# Substitutions in a minibinder against a DUF2087 domain-containing protein

The binder covered a largely helical surface of its target, a DUF2087 domain-containing protein. Phenylalanine, leucine and isoleucine side chains made up much of this surface, alongside a charged, proline-containing loop and a helical stretch bearing lysines.

Target sequence: MNEAEIWKQVEEFFVKNFDTEKNPPIETLLFLIGIQELGSGWQKYTKDDKINLIHIAVCRLLEPFGYYKFEGYDEEGWPKYEILENLPELKANEQQILMKKAIIQYFIDEDLLEKK

Starting binder, 93 residues: MLKEKIKELQKRTEELLEEVIKLAGGKMSKGQILIIKLAVVFLSEDDEDFDKQSEKFKGFGLDNEENWLKMTIDVLEFIISALEKFIEKLRNQ

Predicted structure:
Amino acid sequence: MNEAEIWKQVEEFFVKNFDTEKNPPIETLLFLIGIQELGSGWQKYTKDDKINLIHIAVCRLLEPFGYYKFEGYDEEGWPKYEILENLPELKANEQQILMKKAIIQYFIDEDLLEKK
Amino acid sequence: MLKEKIKELQKRTEELLEEVIKLAGGKMSKGQILIIKLAVVFLSEDDEDFDKQSEKFKGFGLDNEENWLKMTIDVLEFIISALEKFIEKLRNQ
């Protein structure tokens, strides 16, 4: 099964679980993954906290690719990551391709895809 | 303006959340709970602390204010679409 076919299953997962007509934007997926990885309850978030949600999502997604390493939690309870490798300078579409690959791997690793 | 659009979408999101709370009766899927958490995140005001920690993530052009605002609109529109479908489901069950 190629990446395009797997990505379609990721999209179908979100359509089913969120009851939406739209495929989620990549940033929406990142926020959802960040919320899941943080595990916090209901609280007010600053813009800095929103950036942190994307940041921890990106770190979690790219850890299997060798860019980041989980180092535990900071004093506020947020996951910390060490930078192992700087991300290359990527154009917007290249960033999307990389994030899609990482999200696919996340779904495989978390056993979220329907098995044939 | 993008900021004015965001305020409109936030107002709509808040209205939909109130309706979900009234209709749900406590039975929600994990995905629906995540959408509500995401909605709470995006109902928070952003403008006062824009500068402080923006250097943590440098991808997707999110350090640019216009790109941040456009992304916020995209996320809110997704949230609204999901909440509208959730309400439609609750009303038809």

All structures and outcomes below were computed predictions, and none was measured at the bench. Each round's substitutions were made in the best design so far, called the baseline, and judged against it.

## Round 1: G31L and F78Y

Upon G31L and F78Y, the complex was predicted to form more readily. In binder helix 2, Gly31 had only grazed target Asn17 and Phe18, whereas leucine lay against both and reached Phe13. In helix 4, Tyr78 kept the old ring's contacts with target Pro24, Pro25 and Thr28, and traded Thr20 for Lys22 and Asn23. Added nonpolar burial may have outweighed polar bonds lost elsewhere, though neither substitution was tested alone. Both entered the baseline.

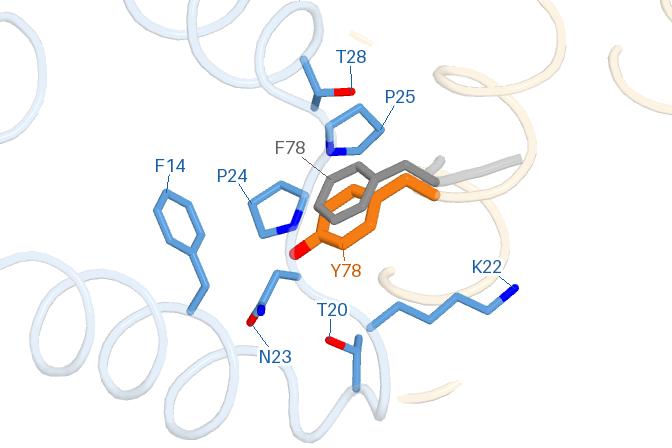
F78Y, with the old side chain gray, the new one orange and target residues, including Lys22, Asn23, Pro24 and Pro25, blue. Throughout, dashed lines are the polar contacts of just the one model drawn; a bond that most other predictions lack is treated as absent in the text.

## Round 2: D46N and M71F

D46N and M71F brought a large predicted loss in complex formation. Binder loop residue Asp46 had formed a salt bridge with target Lys50, which the neutral asparagine hardly reached. In binder helix 4, Phe71 retained methionine's contacts with target Glu27 and Phe31 and added Ile54. Either the lost charge or a poor fit of the rigid ring could have been responsible. Neither was kept.

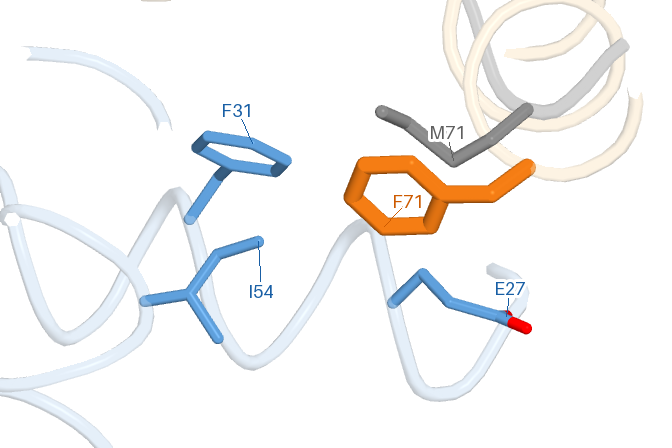
M71F beside target Glu27, Phe31 and Ile54.

## Round 3: S81E

Our calculations indicated that S81E favored complex formation. Ser81, in binder helix 4, had scarcely met target Thr20. The longer glutamate rested against it and accepted a hydrogen bond from the backbone of target Glu21. That reach apparently outweighed the nearby negative charge of the Glu21 side chain. S81E joined the baseline.

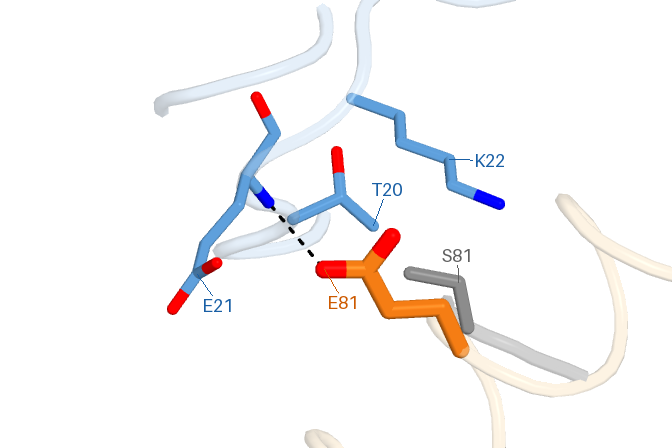
S81E beside target Thr20, Glu21 and Lys22.

## Round 4: F50V and W68Y

Introducing F50V and W68Y gave no real shift in predicted binding. In binder helix 3, Val50 lost phenylalanine's contact with target Lys47. In helix 4, Trp68 had lain against target Lys50 and Ile51, while tyrosine met Lys47 and hydrogen-bonded to Lys50. These exchanges may have roughly cancelled, and the baseline stood.

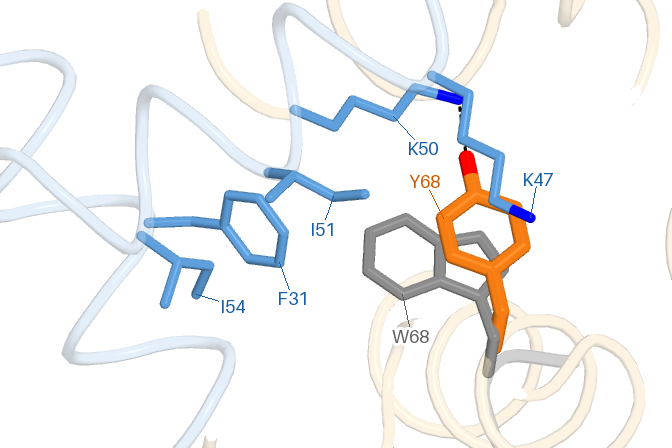
W68Y among target Phe31, Lys47, Lys50, Ile51 and Ile54.

## Round 5: I35L and F42M

For the I35L and F42M variant, the computed verdict was an improved binder. Both helix 2 positions kept their partners: binder residue 35 against target Phe18, and binder residue 42 against target Phe31. Elsewhere, binder Ser44 gained a backbone hydrogen bond to target Lys50, and binder Trp68 reached target Ile54. Leucine and the flexible methionine may have settled better around the target's rings, but their contributions could not be separated. Both were carried forward.

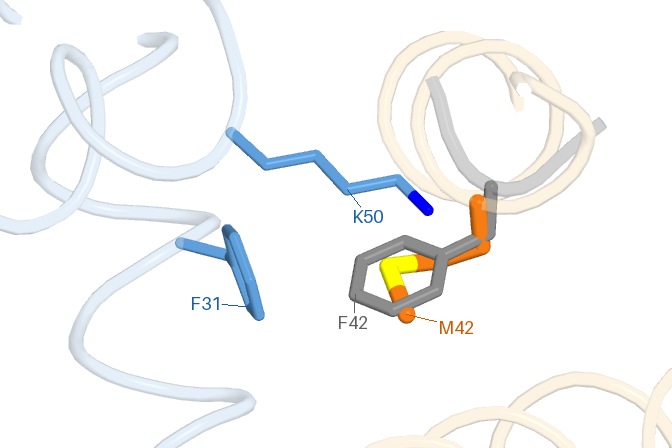
F42M beside target Phe31 and Lys50.

## Round 6: E81D and A82G

Upon E81D and A82G, the modelled complex formed far less readily. In binder helix 4, Asp81 preserved the contact with target Thr20 and the hydrogen bond to the Glu21 backbone, but Gly82 largely gave up alanine's contact with target Phe18. Glycine also tends to destabilize helices, making it a plausible cause, although the shorter acid was not ruled out. The pair was dropped.

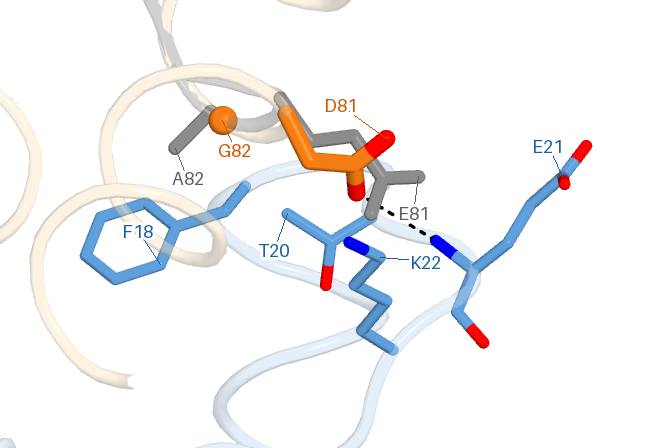
E81D and A82G near target Phe18, Thr20, Glu21 and Lys22.

## Round 7: G59L and W68Y

G59L and W68Y made essentially no difference to predicted complex formation. Binder loop residue Gly59 had only brushed target Gln95, while leucine lay against both Gln95 and Val58. Binder Tyr68 kept target Ile51 but exchanged Lys50 and Ile54 for Lys47. A gain at one site may have offset a loss at the other. The baseline was unchanged.

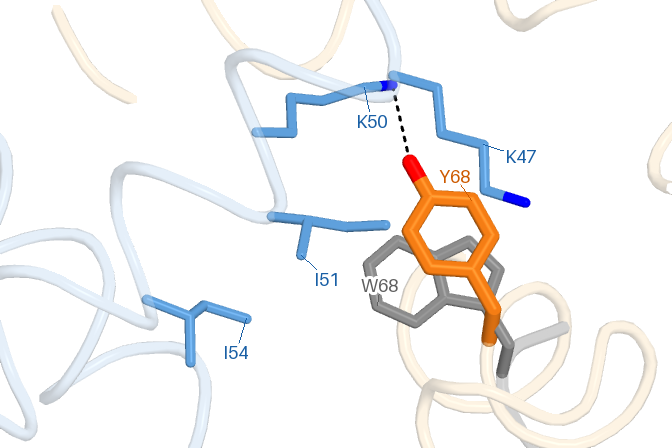
W68Y near target Lys47, Lys50, Ile51 and Ile54.

## Round 8: Y78T

Our calculations indicated that Y78T disfavored complex formation. Binder Tyr78 had spread across target Phe18, Thr28 and the loop from Lys22 to Pro25, and hydrogen-bonded to Thr20. Threonine touched only target Phe14 and Pro25. Its hydroxyl, on so short a side chain, probably could not replace a ring spanning the loop. Tyrosine stayed.

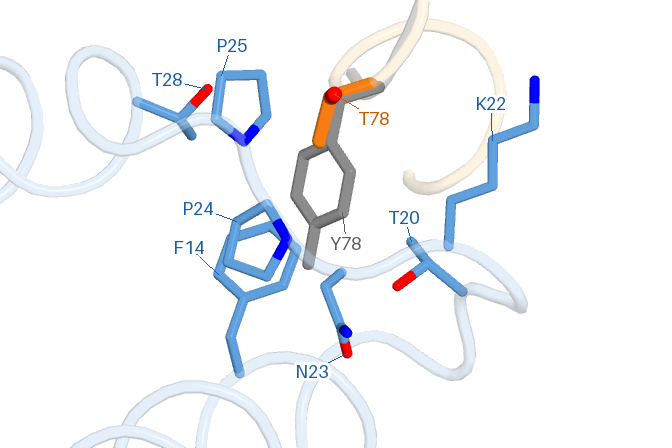
Y78T with target Phe14, Thr20, Lys22 through Pro25, and Thr28.

## Round 9: L38I

Introducing L38I gave a decline in predicted binding. In binder helix 2, both isomers contacted target Phe31, Leu32 and Ile35, so the direct contacts did not explain the result. Branching nearer the backbone may have disturbed the surrounding fit, as binder Met71 lost touch with target Phe31. Leucine was retained.

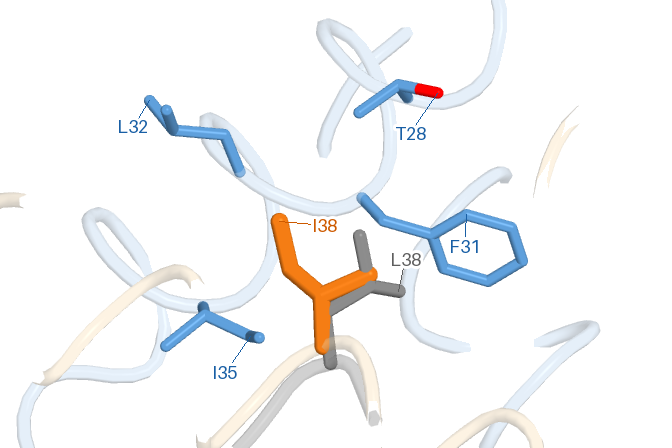
L38I among target Thr28, Phe31, Leu32 and Ile35.

## Round 10: D46V and D74G

The D46V and D74G variant was predicted to be an equivalent binder. Binder Val46 lost the salt bridge to target Lys50, and Gly74, in helix 4, kept little of aspartate's contact with target Pro25. Both interactions therefore looked dispensable here, which cast indirect suspicion on M71F in round 2. Neither substitution was adopted.

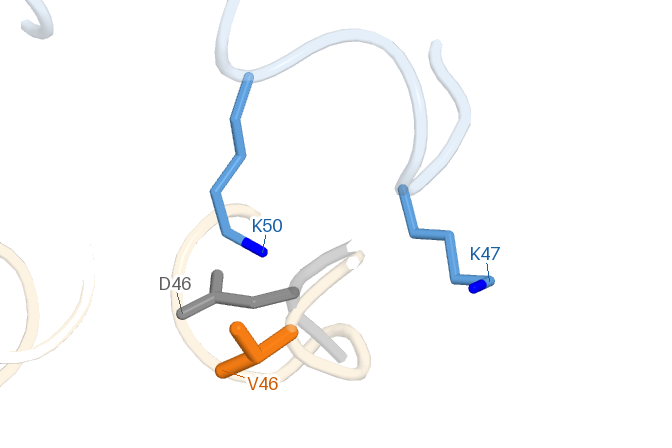
D46V near target Lys47 and Lys50.

## Round 11: L31I

Upon L31I, the complex was expected to form about as readily. Binder Ile31 held on to target Asn17 and Phe18 but no longer reached Phe13, suggesting that this last contact mattered little. The baseline kept leucine.

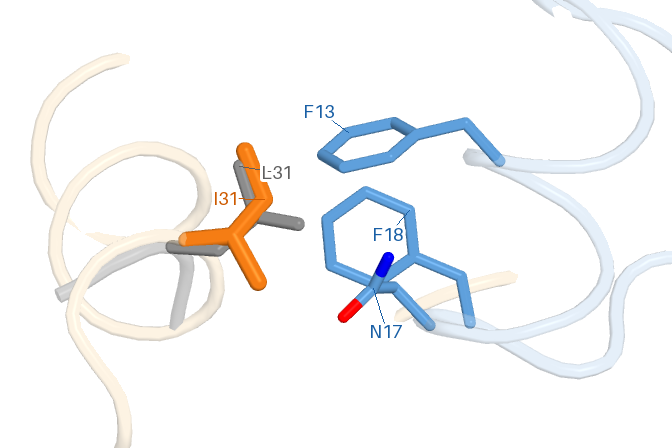
L31I beside target Phe13, Asn17 and Phe18.

## Round 12: Q53D

Q53D had no clear consequence for computed complex formation. Gln53, in binder helix 3, had leaned on target Ile51, whereas the shorter aspartate found no lasting partner. The glutamine contact seemed to contribute little, and the baseline remained.

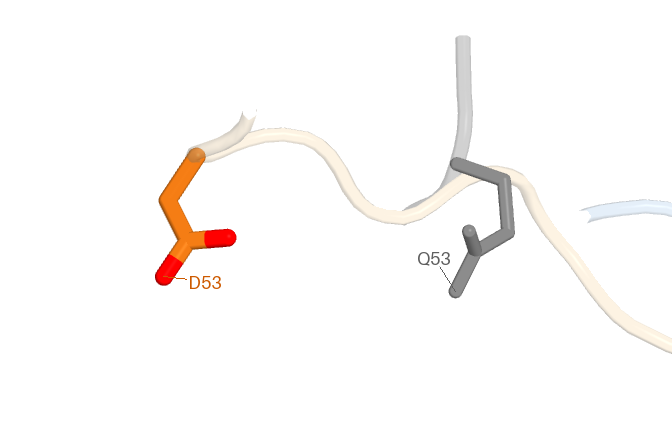
Q53D, with the old binder laid onto the new pose and no target residue near enough to draw.

## Round 13: L35E and E77D

Our calculations indicated that L35E with E77D disfavored complex formation. Binder Glu35 still met target Phe18, but put a carboxylate where leucine had offered a nonpolar surface. Binder position 77, in helix 4, only skimmed target Lys22 with either acid. The cost of partly burying a charge at position 35 was thus the likelier explanation, though it was not isolated. Both were discarded.

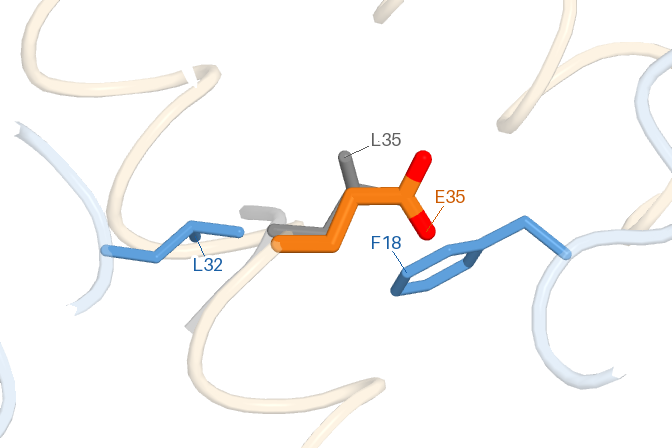
L35E near target Phe18 and Leu32.

## Round 14: F50V and A82I

Introducing F50V and A82I left predicted binding about where it was. Binder position 50 had no stable target contact before or after. Binder Ile82 kept alanine's contact with target Phe18 and added Thr20, while binder Tyr78 lost its hold on that threonine, hydrogen bond included. The extra bulk may simply have redistributed contacts. The baseline stood.

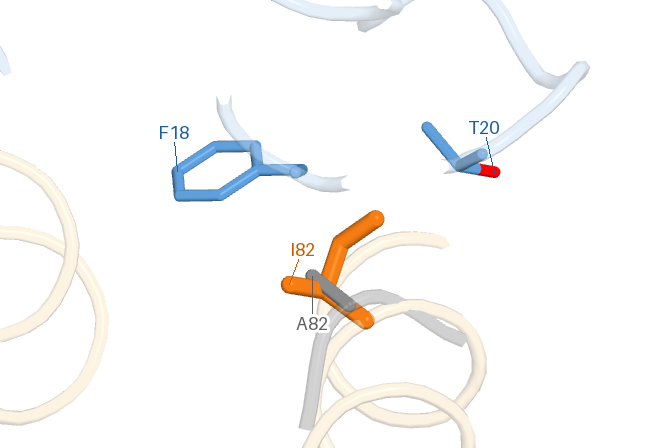
A82I beside target Phe18 and Thr20.

## Round 15: L38W

For the L38W variant, the computed verdict was a severely impaired binder. Binder Trp38 kept target Phe31 and Ile35 but swapped Leu32 for Thr28, which binder Tyr78 ceased to touch. Together with round 9, this suggested a site fitted to leucine's shape, with little room for an indole. The substitution was rejected.

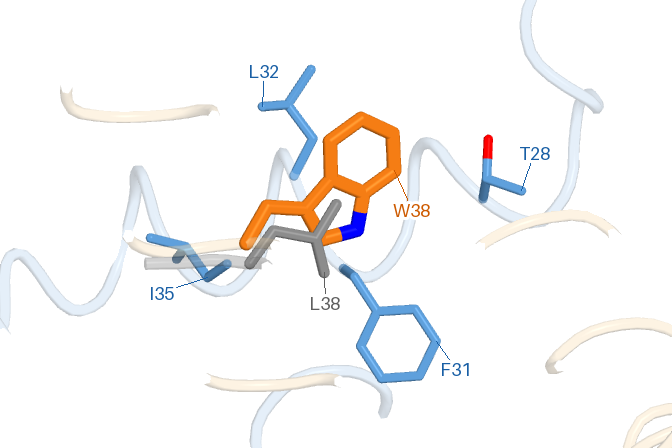
L38W among target Thr28, Phe31, Leu32 and Ile35.

## Round 16: F60T and M71F

Upon F60T and M71F, the complex was predicted to form much less readily. Binder loop residue Phe60 had nestled against target Val58, Gln95 and Met99, with a backbone hydrogen bond to Gln95, and threonine sustained none of this. Binder Phe71 again added target Ile54. Losing the loop's aromatic anchor was a plausible cause, but M71F had also accompanied the steep drop in round 2. Neither was kept.

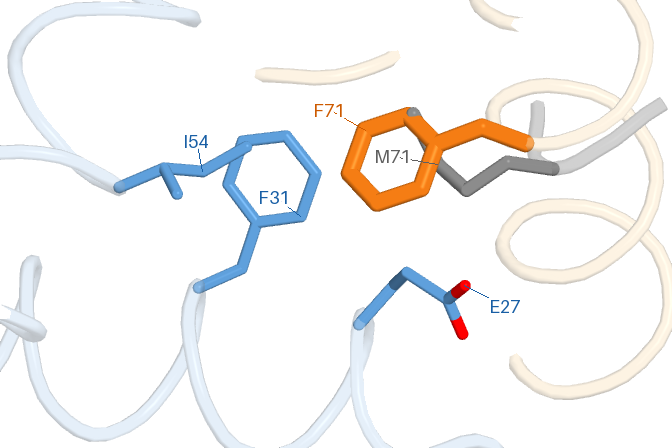
M71F with target Glu27, Phe31 and Ile54.

## Round 17: M42R and F60W

M42R and F60W led to a large loss in modelled complex formation. Binder Met42 had rested on target Phe31, and binder Phe60 on target Val58, Gln95 and Met99. The variant could not be placed reliably, leaving no new contacts to interpret. A charge beside target Phe31 or an oversized ring in the binder loop remained conjectures. The baseline was retained.

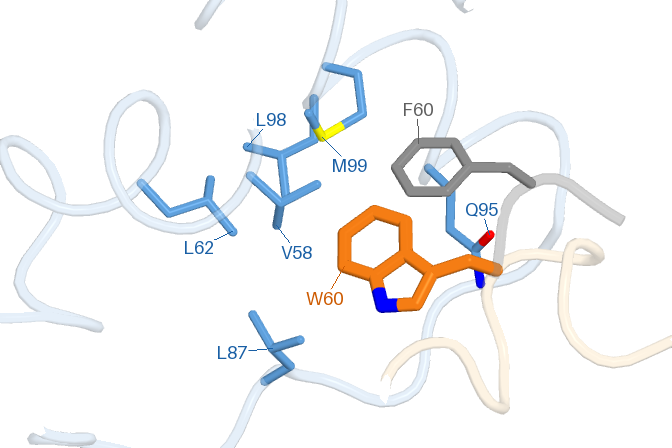
F60W with target Val58, Leu62, Leu87, Gln95, Leu98 and Met99.

## Round 18: E48D and E77Q

Our calculations indicated that E48D with E77Q was roughly neutral toward complex formation. Before and after, binder loop position 48 made only glancing contact with target Lys47, as did binder position 77 with target Lys22. Both seemed too peripheral for these changes in length and charge to matter, and neither was adopted.

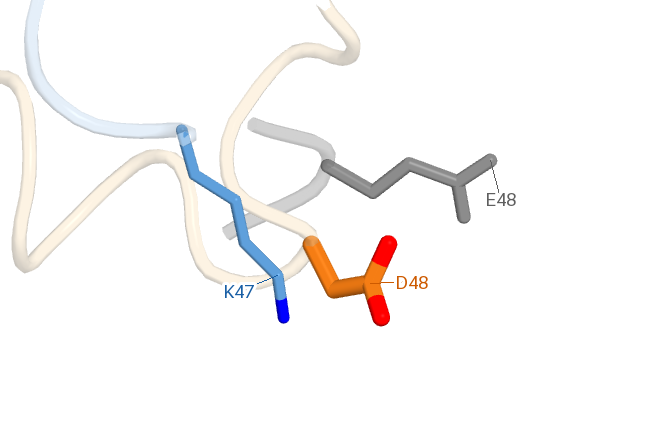
E48D near target Lys47.

## The resulting design and the target's preferences

The best design was the baseline from round 5, carrying G31L, I35L, F42M, F78Y and S81E. It was predicted to bind far better than the starting design, with a confidently modelled interface.

Final binder: MLKEKIKELQKRTEELLEEVIKLAGGKMSKLQILLIKLAVVMLSEDDEDFDKQSEKFKGFGLDNEENWLKMTIDVLEYIIEALEKFIEKLRNQ

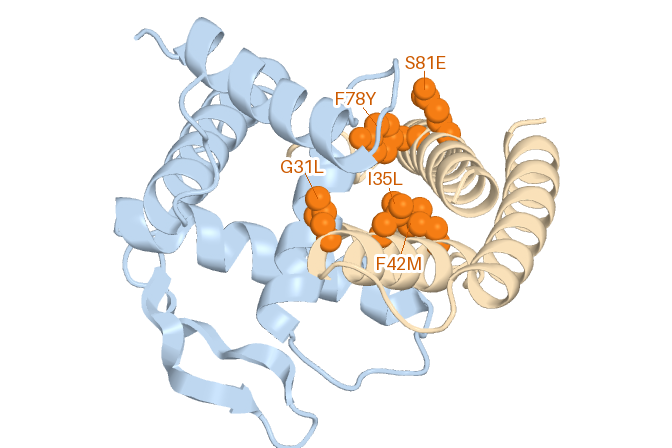
The whole final complex, with the target pale blue, the binder pale orange and side chains that differ from the start as orange spheres.

The predictions favored an aliphatic face on binder helix 2: leucine or isoleucine at 31 and leucine at 35 against target Phe18, methionine at 42 against target Phe31, and specifically leucine at 38 among target Phe31, Leu32 and Ile35. On binder helix 4, they favored a broad aromatic at 78, here tyrosine, across the target's proline-containing loop, and glutamate at 81 reaching that loop's backbone. Paired substitutions gave less direct support for keeping binder Phe60, a flexible Met71 and a nonpolar side chain at 82.

The predictions tolerated the changes tried at binder positions 48, 50, 53, 59, 68 and 74, as well as valine at 46 and glutamine at 77. They disfavored β-branching or great bulk at 38 and a small residue at 78. With less certainty about individual causes, they also argued against charge at 35 or 42, replacing Phe60, an aromatic ring at 71 and glycine at 82.